The target was a 2Fe-2S ferredoxin-type domain-containing protein from Bdellovibrionota.

Target sequence: MPSVSISLNPDKPEEIQELEVELNQTIFDECEQKGIKLPHGCLAGSCGSCRIEVIEGSELLKPPSLIEQNTIDALKEEMIERYGEEFITGKEIRLSCRTRLINDGNVSFRPIK

Starting minibinder sequence: PSPKEREEFEDFTDQSRKEIAYARKQGRSLEETAREIIELWKKLLGEDKMEERRKVLEEIVKQ

This is the structural model for those sequences.
Amino acid sequence: MPSVSISLNPDKPEEIQELEVELNQTIFDECEQKGIKLPHGCLAGSCGSCRIEVIEGSELLKPPSLIEQNTIDALKEEMIERYGEEFITGKEIRLSCRTRLINDGNVSFRPIK
Amino acid sequence: PSPKEREEFEDFTDQSRKEIAYARKQGRSLEETAREIIELWKKLLGEDKMEERRKVLEEIVKQ
């Protein structure tokens, strides 16, 4: 069964919400449809408010499209400038509004503010 | 059109529907939102690819 594990509260990383999701749907849409509210602020490709850190399972996700990768690159530059390079070192950044789970398994992630 | 070009157009359409729906829900200018979408995609693909995309986006705004 495809599923996601979500760490919504950064102060309580052990508090994980589990959600079964349908393949080939965006993570954001599945969460919204099933009552889990993720940060968002969607303007023209600036869905940077829907950014997440993929903790495990990135191989189960559809690779970033051209528009997603462009937004990810811009977000990384902004986060490096604001928080320093170490903030993003080793993190896999995706946009939950563009990211689809395309293989059976579990993807673990958390929102990034 | 190549498979890559078809995927890019579908990605544009999906993004546009979601962004416009969200802007409508929030009471924001749909026309301004549409312009911002076009400016982003123009930077990615070039102006010569925008005519068809503008037409699709106009239809989405009307819905």
């Amino acid at each position: 069964m495809p599923s996601v594990s979500i760490s919504l509260n950064p102060d309580k990383p052990e508090e994980i919400q589990e959600l079964e999701v349908e393949l080939n749907q965006t993570i954001f849409d599945e969460c919204e449809q099933k009552g889990i509210k993720l940060p968002h602020g969607c303007l023209a490709g600036s869905c940077g408010s829907c950014r997440i850190e993929v903790i495990e399972g990135s191989e189960l996700l559809k690779p970033p499209s051209l528009i997603e990768q462009n937004t990810i690159d811009a977000l990384k530059e902004e986060m490096i400038e604001r928080y320093g390079e170490e903030f993003i070192t080793g993190k896999e950044i995706r946009l939950s509004c563009r990211t689809r789970l395309i293989n059976d398994g579990n993807v673990s992630f958390r929102p990034i503010k | 059109p190549s498979p890559k070009e078809r995927e890019e157009f579908e990605d544009f359409t999906d993004q546009s529907r979601k962004e416009i729906a969200y802007a409508r829900k929030q009471g924001r200018s749909l026309e301004e939102t549409a312009r911002e979408i076009i400016e982003l995609w123009k930077k990615l693909l070039g102006e010569d690819k925008m005519e068809e995309r503008r037409k699709v986006l106009e239809e989405i705004v009307k819905q």

Every structure and binding effect described here was predicted by computer, and none was measured in a laboratory.

The first mutant carried Glu19Leu, in the binder's first helix. The starting design, our template, had no reliable position on the target, so Glu19 had no partners we could name. For this mutant, we expected binding to be weaker than the template's. It had no reliable position either, so no contact could explain the cost of trading a charge for a hydrophobic side chain.

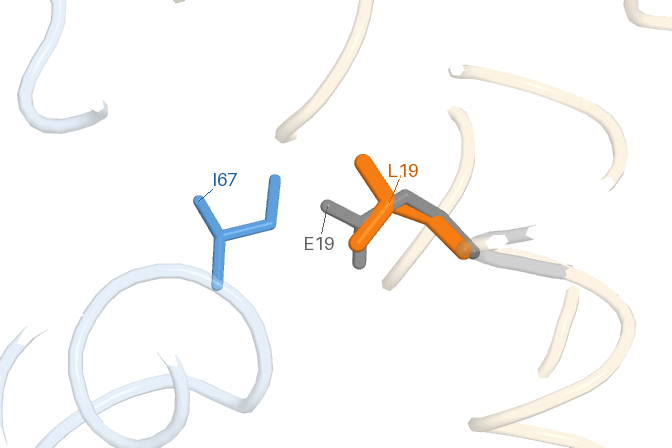
Glu19Leu is shown near target Ile67, with the old binder laid onto the new pose, the old side chain gray, the new one orange and target residues blue. The close-ups each come from a single predicted structure, whose polar contacts are dashed; the discussion ignores those that don't recur across predictions.

Next came Glu7Ser, earlier in the same helix, where the glutamate likewise had no known partner. This mutant was predicted to bind the target more loosely. Serine gave up both length and negative charge, but with the placement still uncertain, we could not say which mattered.

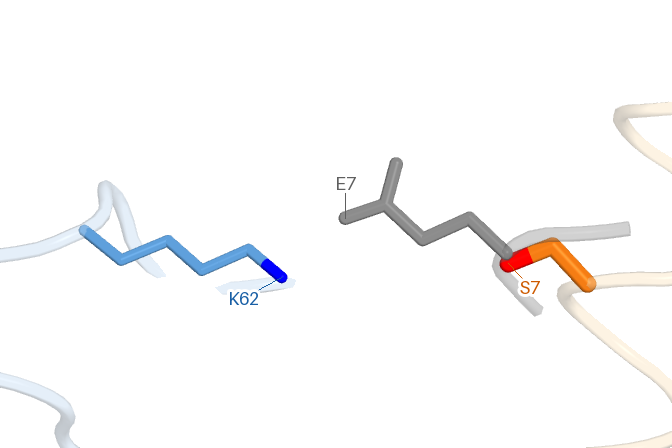
Glu7Ser is shown with target Lys62.

Tyr22His changed an aromatic residue farther along the first helix, again with no established contacts. Predicted affinity fell relative to the template. Histidine offered a smaller, more polar ring, and perhaps less surface to bury, though there was no trustworthy complex in which to check that.

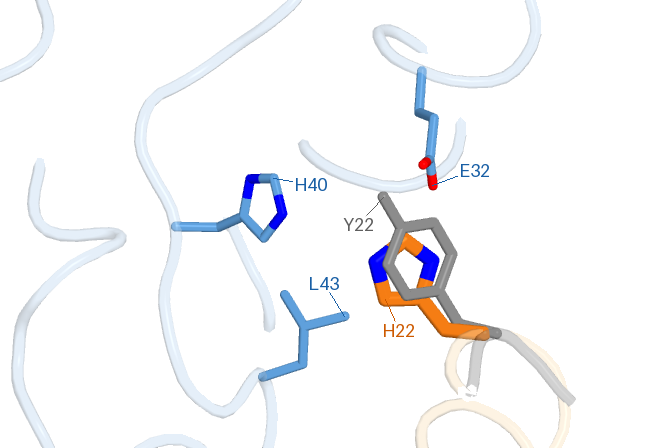
Tyr22His is shown near target Glu32, His40 and Leu43, with the old binder laid onto the new pose.

Then we had Asp14Glu, which kept the charge of a first-helix aspartate, its partners unknown, and added one carbon. Following this change, the binder was predicted to bind more weakly. Its placement remained unresolved, but the result suggested that a negative charge alone was not enough here, and that its reach might matter.

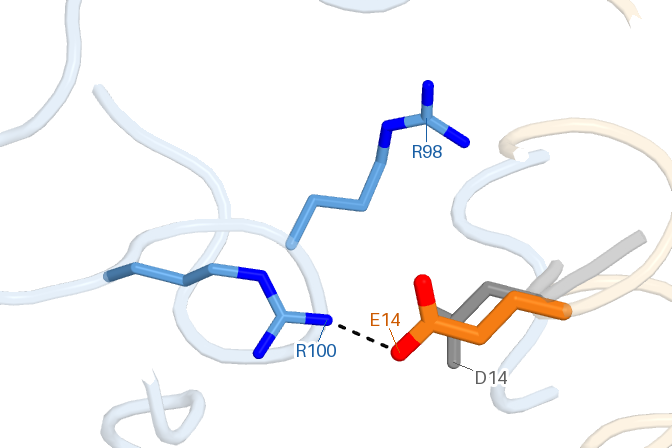
Asp14Glu is shown with target Arg98 and Arg100.

One helical turn earlier, Asp11Asn replaced another aspartate whose contacts could not be assigned. We expected this mutant to bind less well than the template. Asparagine is nearly the same size as aspartate but neutral, so the lost charge was a reasonable suspect, although no dependable contacts emerged.

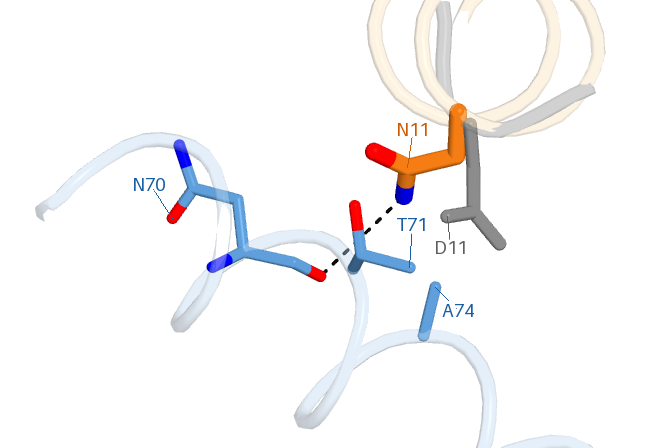
Asp11Asn is shown near target Asn70, Thr71 and Ala74, with the old binder laid onto the new pose.

Glu8Gln made a similar exchange of acid for amide, at a first-helix residue with no identified partner. In the prediction, it bound about as well as the template. The binder still had no definite place on the target, but this particular charge seemed dispensable. We kept the starting design.

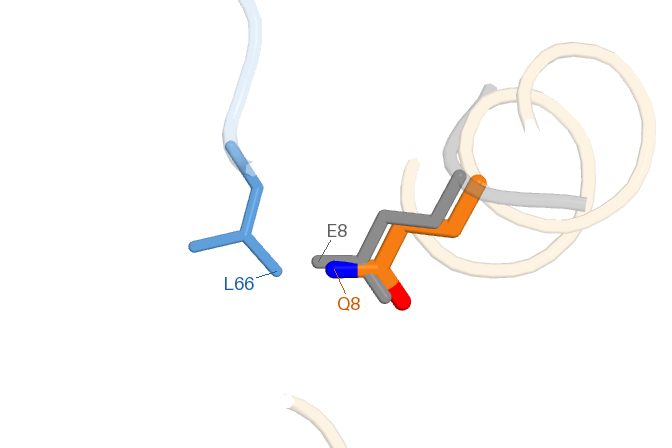
Glu8Gln is shown with target Leu66.

Leu45Val took us to the second helix, to a leucine whose contacts were also undetermined. Predicted affinity stayed roughly level. The shorter, branched valine preserved the hydrophobic character, which may have been sufficient, but it brought no clearer docking and was not retained.

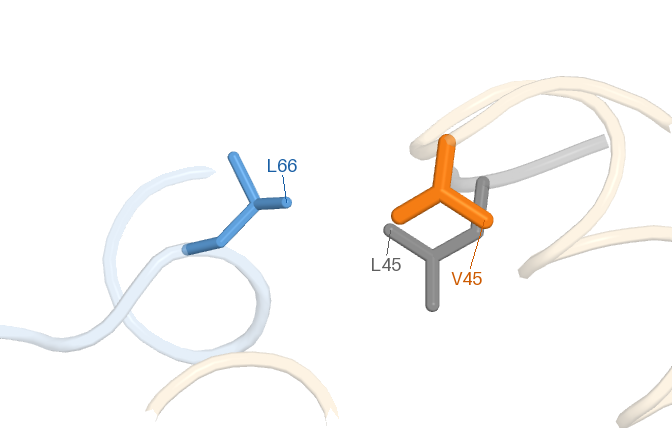
Leu45Val is shown with target Leu66.

With Glu19Gln we returned to the first helix, and to a glutamate that still had no known partner. After this change, modelled binding was weaker. Both neutral replacements, leucine and glutamine, had now done worse on this template, for reasons the uncertain structures could not supply.

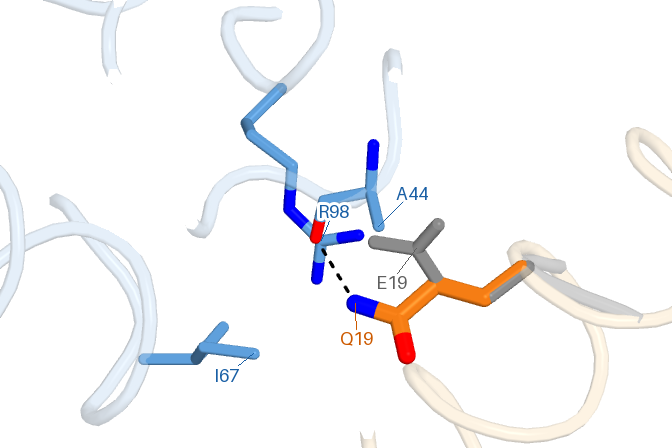
Glu19Gln is shown near target Ala44, Ile67 and Arg98, with the old binder laid onto the new pose.

Asp11Trp put a large aromatic side chain in place of the small acid at position 11, whose contacts remained unassigned. For this mutant, we expected weaker binding than for the template. No credible complex appeared. Tryptophan and asparagine differ greatly in size, yet both removed the negative charge, which strengthened the suspicion that the charge was useful.

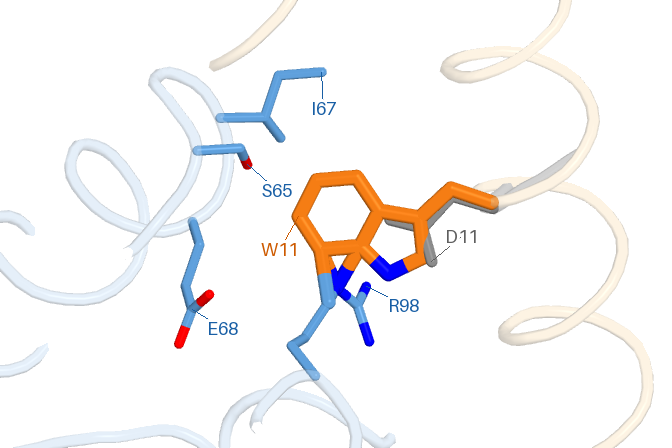
Asp11Trp is shown near target Ser65, Ile67, Glu68 and Arg98, with the old binder laid onto the new pose.

Glu8Lys reversed the charge at position 8, where we still could not say what the glutamate touched. The mutant was predicted to hold the target more loosely, and its placement was again unreliable. Since neutral glutamine had been tolerated, gaining a positive charge was a likelier problem than losing a negative one.

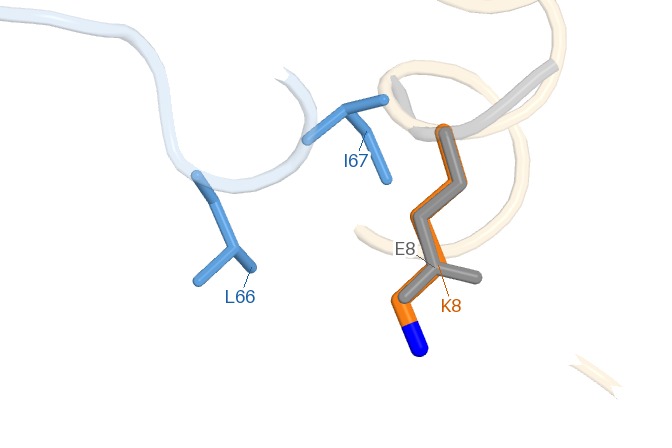
Glu8Lys is shown near target Leu66 and Ile67, with the old binder laid onto the new pose.

Gln15Phe replaced a polar residue in the middle of the first helix, another with no established partners. Predicted affinity rose sharply. Now the binder took up a well-defined position, with Phe15 resting against the target's Ala44 and Ser46, in a loop, and Ile67, in a helix.

Why would one ring do so much? Small residues such as alanine and serine leave room for a bulky neighbor, and isoleucine offers a nonpolar surface. Phenylalanine probably covered this patch as a flexible, polar glutamine could not, anchoring the binder. This mutant became the template, and we could begin to read the other contacts.

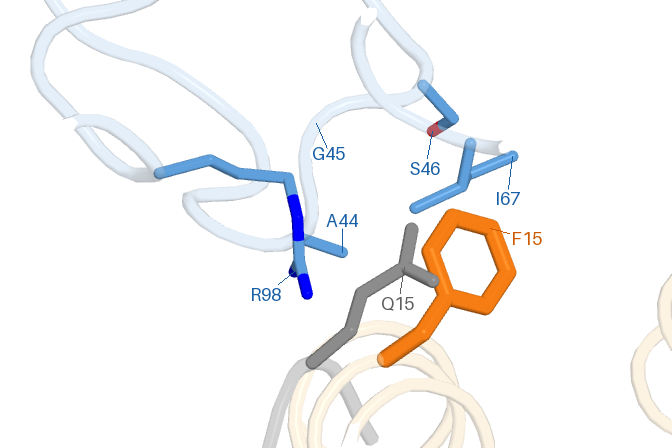
Gln15Phe is shown with target Ala44, Gly45, Ser46, Ile67 and Arg98.

The next change was Val61Leu, in the third helix, where the valine made no consistent contact with the target. The mutant was predicted to bind about as strongly as before. Leucine did not engage the target either, so a conservative change away from the interface presumably had little to offer. Valine stayed.

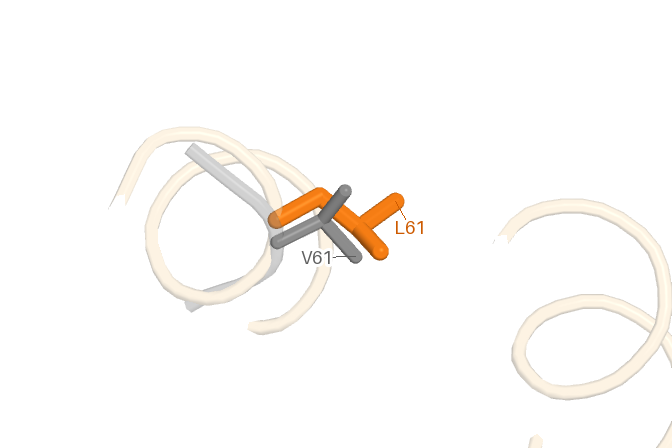
Val61Leu is shown, with no target residue near enough to be drawn.

Glu7Asp shortened a first-helix residue that, in this template, formed a salt bridge with the target's Lys62. We expected binding on par with the template's. Aspartate kept the salt bridge, suggesting that the lysine could accommodate an acid of either length. That also fitted the earlier setback with uncharged serine. We stayed with glutamate.

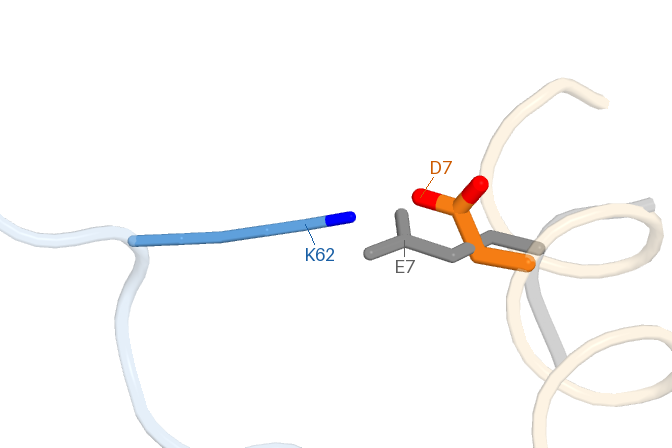
Glu7Asp is shown with target Lys62.

Asp14Asn changed the binder's aspartate beside Phe15, which formed a salt bridge with the target's Arg98. This mutant was predicted to bind far more loosely. The whole binder lost its defined position, although the side chain had hardly changed in size. The likely cause was the missing charge opposite the arginine. Together with the earlier glutamate result, this suggested that position 14 needed both the charge and the short reach of aspartate.

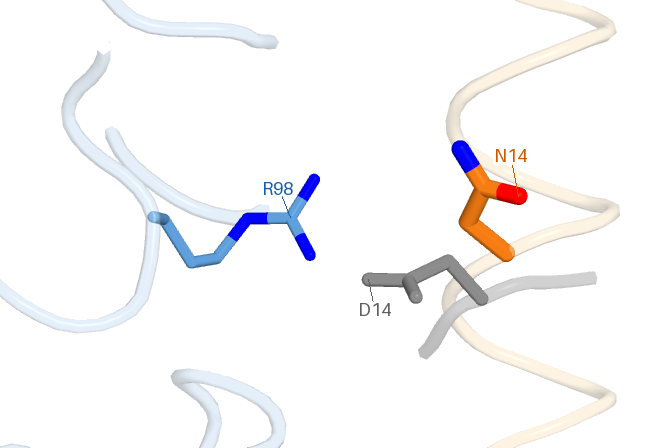
Asp14Asn is shown with target Arg98.

Then came Glu19Leu again, this time alongside Phe15. Here the glutamate lay against the target's Ala44 and made a hydrogen bond to its Ser46. Predicted affinity rose relative to the template. Leucine gave up the hydrogen bond, kept the contact with Ala44 and also reached the target's Cys42.

Sitting one turn from Phe15, it plausibly extended the same hydrophobic patch. Remember that this very change had hurt the starting design. Its benefit apparently depended on Phe15 first holding the helix against the loop. Leu19 joined the template.

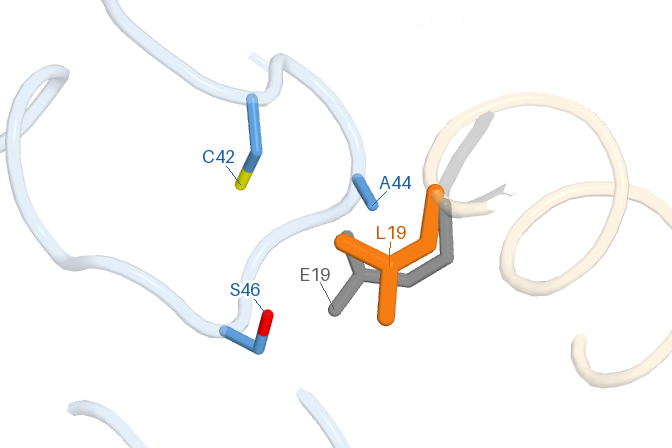
Glu19Leu is shown with target Cys42, Ala44 and Ser46.

Lys18Ile changed the neighboring residue in the first helix. The lysine lay along the target's Leu43 and Ala44, with its positive charge close to that of the target's Arg98. Following this change, the binder was predicted to bind much more weakly, and it no longer docked in a dependable way.

Removing a like charge might have been expected to help, and the contacts did not settle why it failed. Perhaps lysine's long, flexible chain fitted along the loop where a branched isoleucine could not. It might also have steadied the binder's Asp14, one turn away.

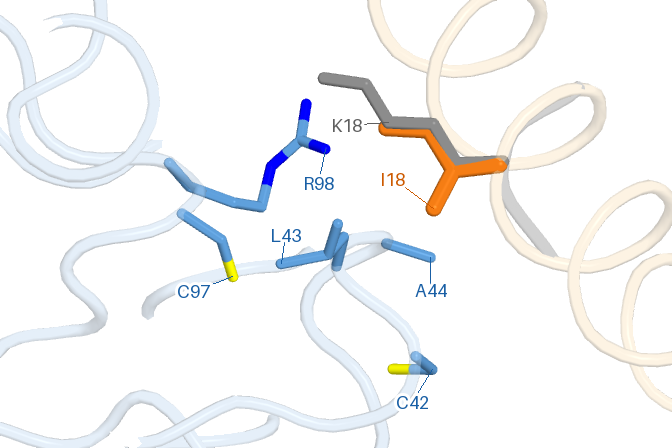
Lys18Ile is shown in an overlay with target Cys42, Leu43, Ala44, Cys97 and Arg98.

Leu19His replaced the first-helix leucine that touched the target's Cys42 and Ala44. For this mutant, we expected binding to be weaker than the template's. Histidine kept Ala44, lost Cys42 and restored a hydrogen bond to the target's Ser46, much as glutamate had been arranged. Both polar residues made that bond and both trailed leucine once Phe15 was present, so nonpolar packing seemed to be worth more here.

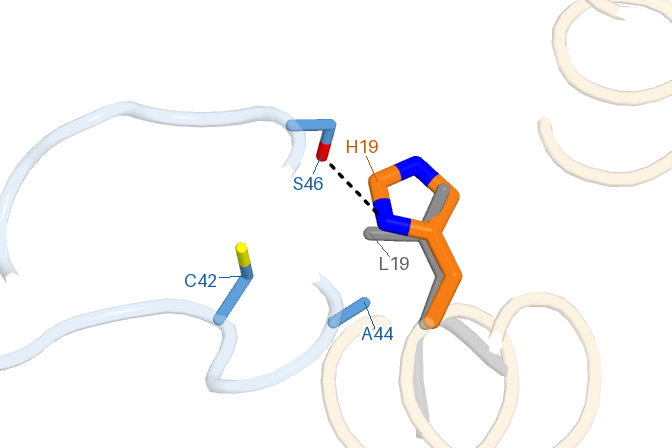
Leu19His is shown with target Cys42, Ala44 and Ser46.

Trp41Tyr changed an aromatic residue in the second helix that rested on the target's Ile67. The mutant was predicted to bind more tightly. Tyrosine still touched Ile67, and the differences appeared elsewhere. The binder's Glu7 now packed against the target's Lys62, Glu8 against Leu66 and Asp11 against Ser65, while Leu19 lost touch with Cys42.

The smaller ring may have let the binder settle slightly differently, drawing the start of its first helix closer to the target. Evidently the contact between Leu19 and Cys42 was not essential. Tyr41 was carried forward.

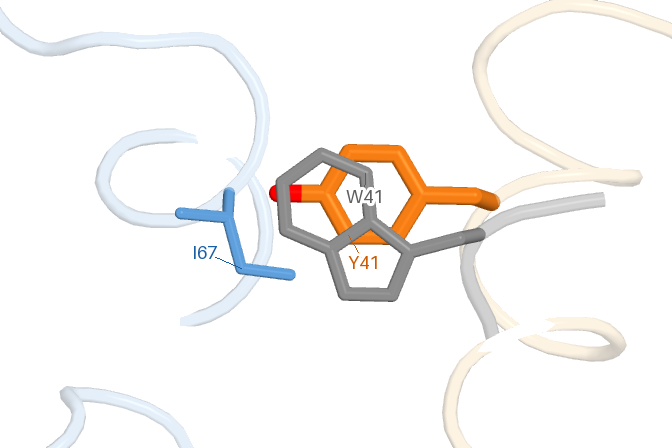
Trp41Tyr is shown with target Ile67.

That mutant was the best design overall. It combined Gln15Phe, Glu19Leu and Trp41Tyr, had a confidently modelled interface, and was predicted to bind far better than the starting design.

Final sequence: PSPKEREEFEDFTDFSRKLIAYARKQGRSLEETAREIIELYKKLLGEDKMEERRKVLEEIVKQ

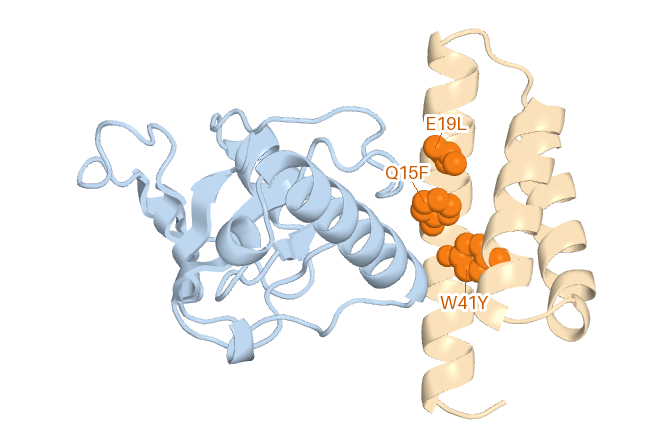
The final complex is shown with the target pale blue, the binder pale orange and the side chains that differ from the start as orange spheres.

So what did this target want? Above all, the predictions favored hydrophobic cover for its loop around Ala44 and its helix at Leu66 and Ile67. On the binder, that meant phenylalanine at position 15, spanning Ala44, Ser46 and Ile67, and then leucine at 19, against Ala44. Tyr22 lay on the target's Cys42. From the second helix, tyrosine was preferred to tryptophan at 41, against Ile67. The binder's Leu40 also met Ile67, Leu45 met Leu66, and Leu44 touched both as well as Asn70, although positions 40 and 44 were never varied.

Beside that patch, the predictions favored acids facing the target's positive residues. Position 14 called for aspartate, paired with Arg98. The binder's Asp11 also formed a salt bridge with Arg98 and a hydrogen bond with Ser65, while either acid served at position 7, opposite Lys62. Lys18 was worth keeping against Ala44, despite the nearby Arg98 and Arg100 of the target.

The predictions argued most strongly against neutralizing Asp14 or putting isoleucine at 18, and also against a polar residue at 19 once Phe15 was in place. With less certainty, since these were tried only before the binder had a defined position, they disfavored removing the charge at 7 or 11, lengthening Asp14, and placing lysine at 8 or histidine at 22. They favored securing the aromatic anchor first, and then judging its neighbors afresh.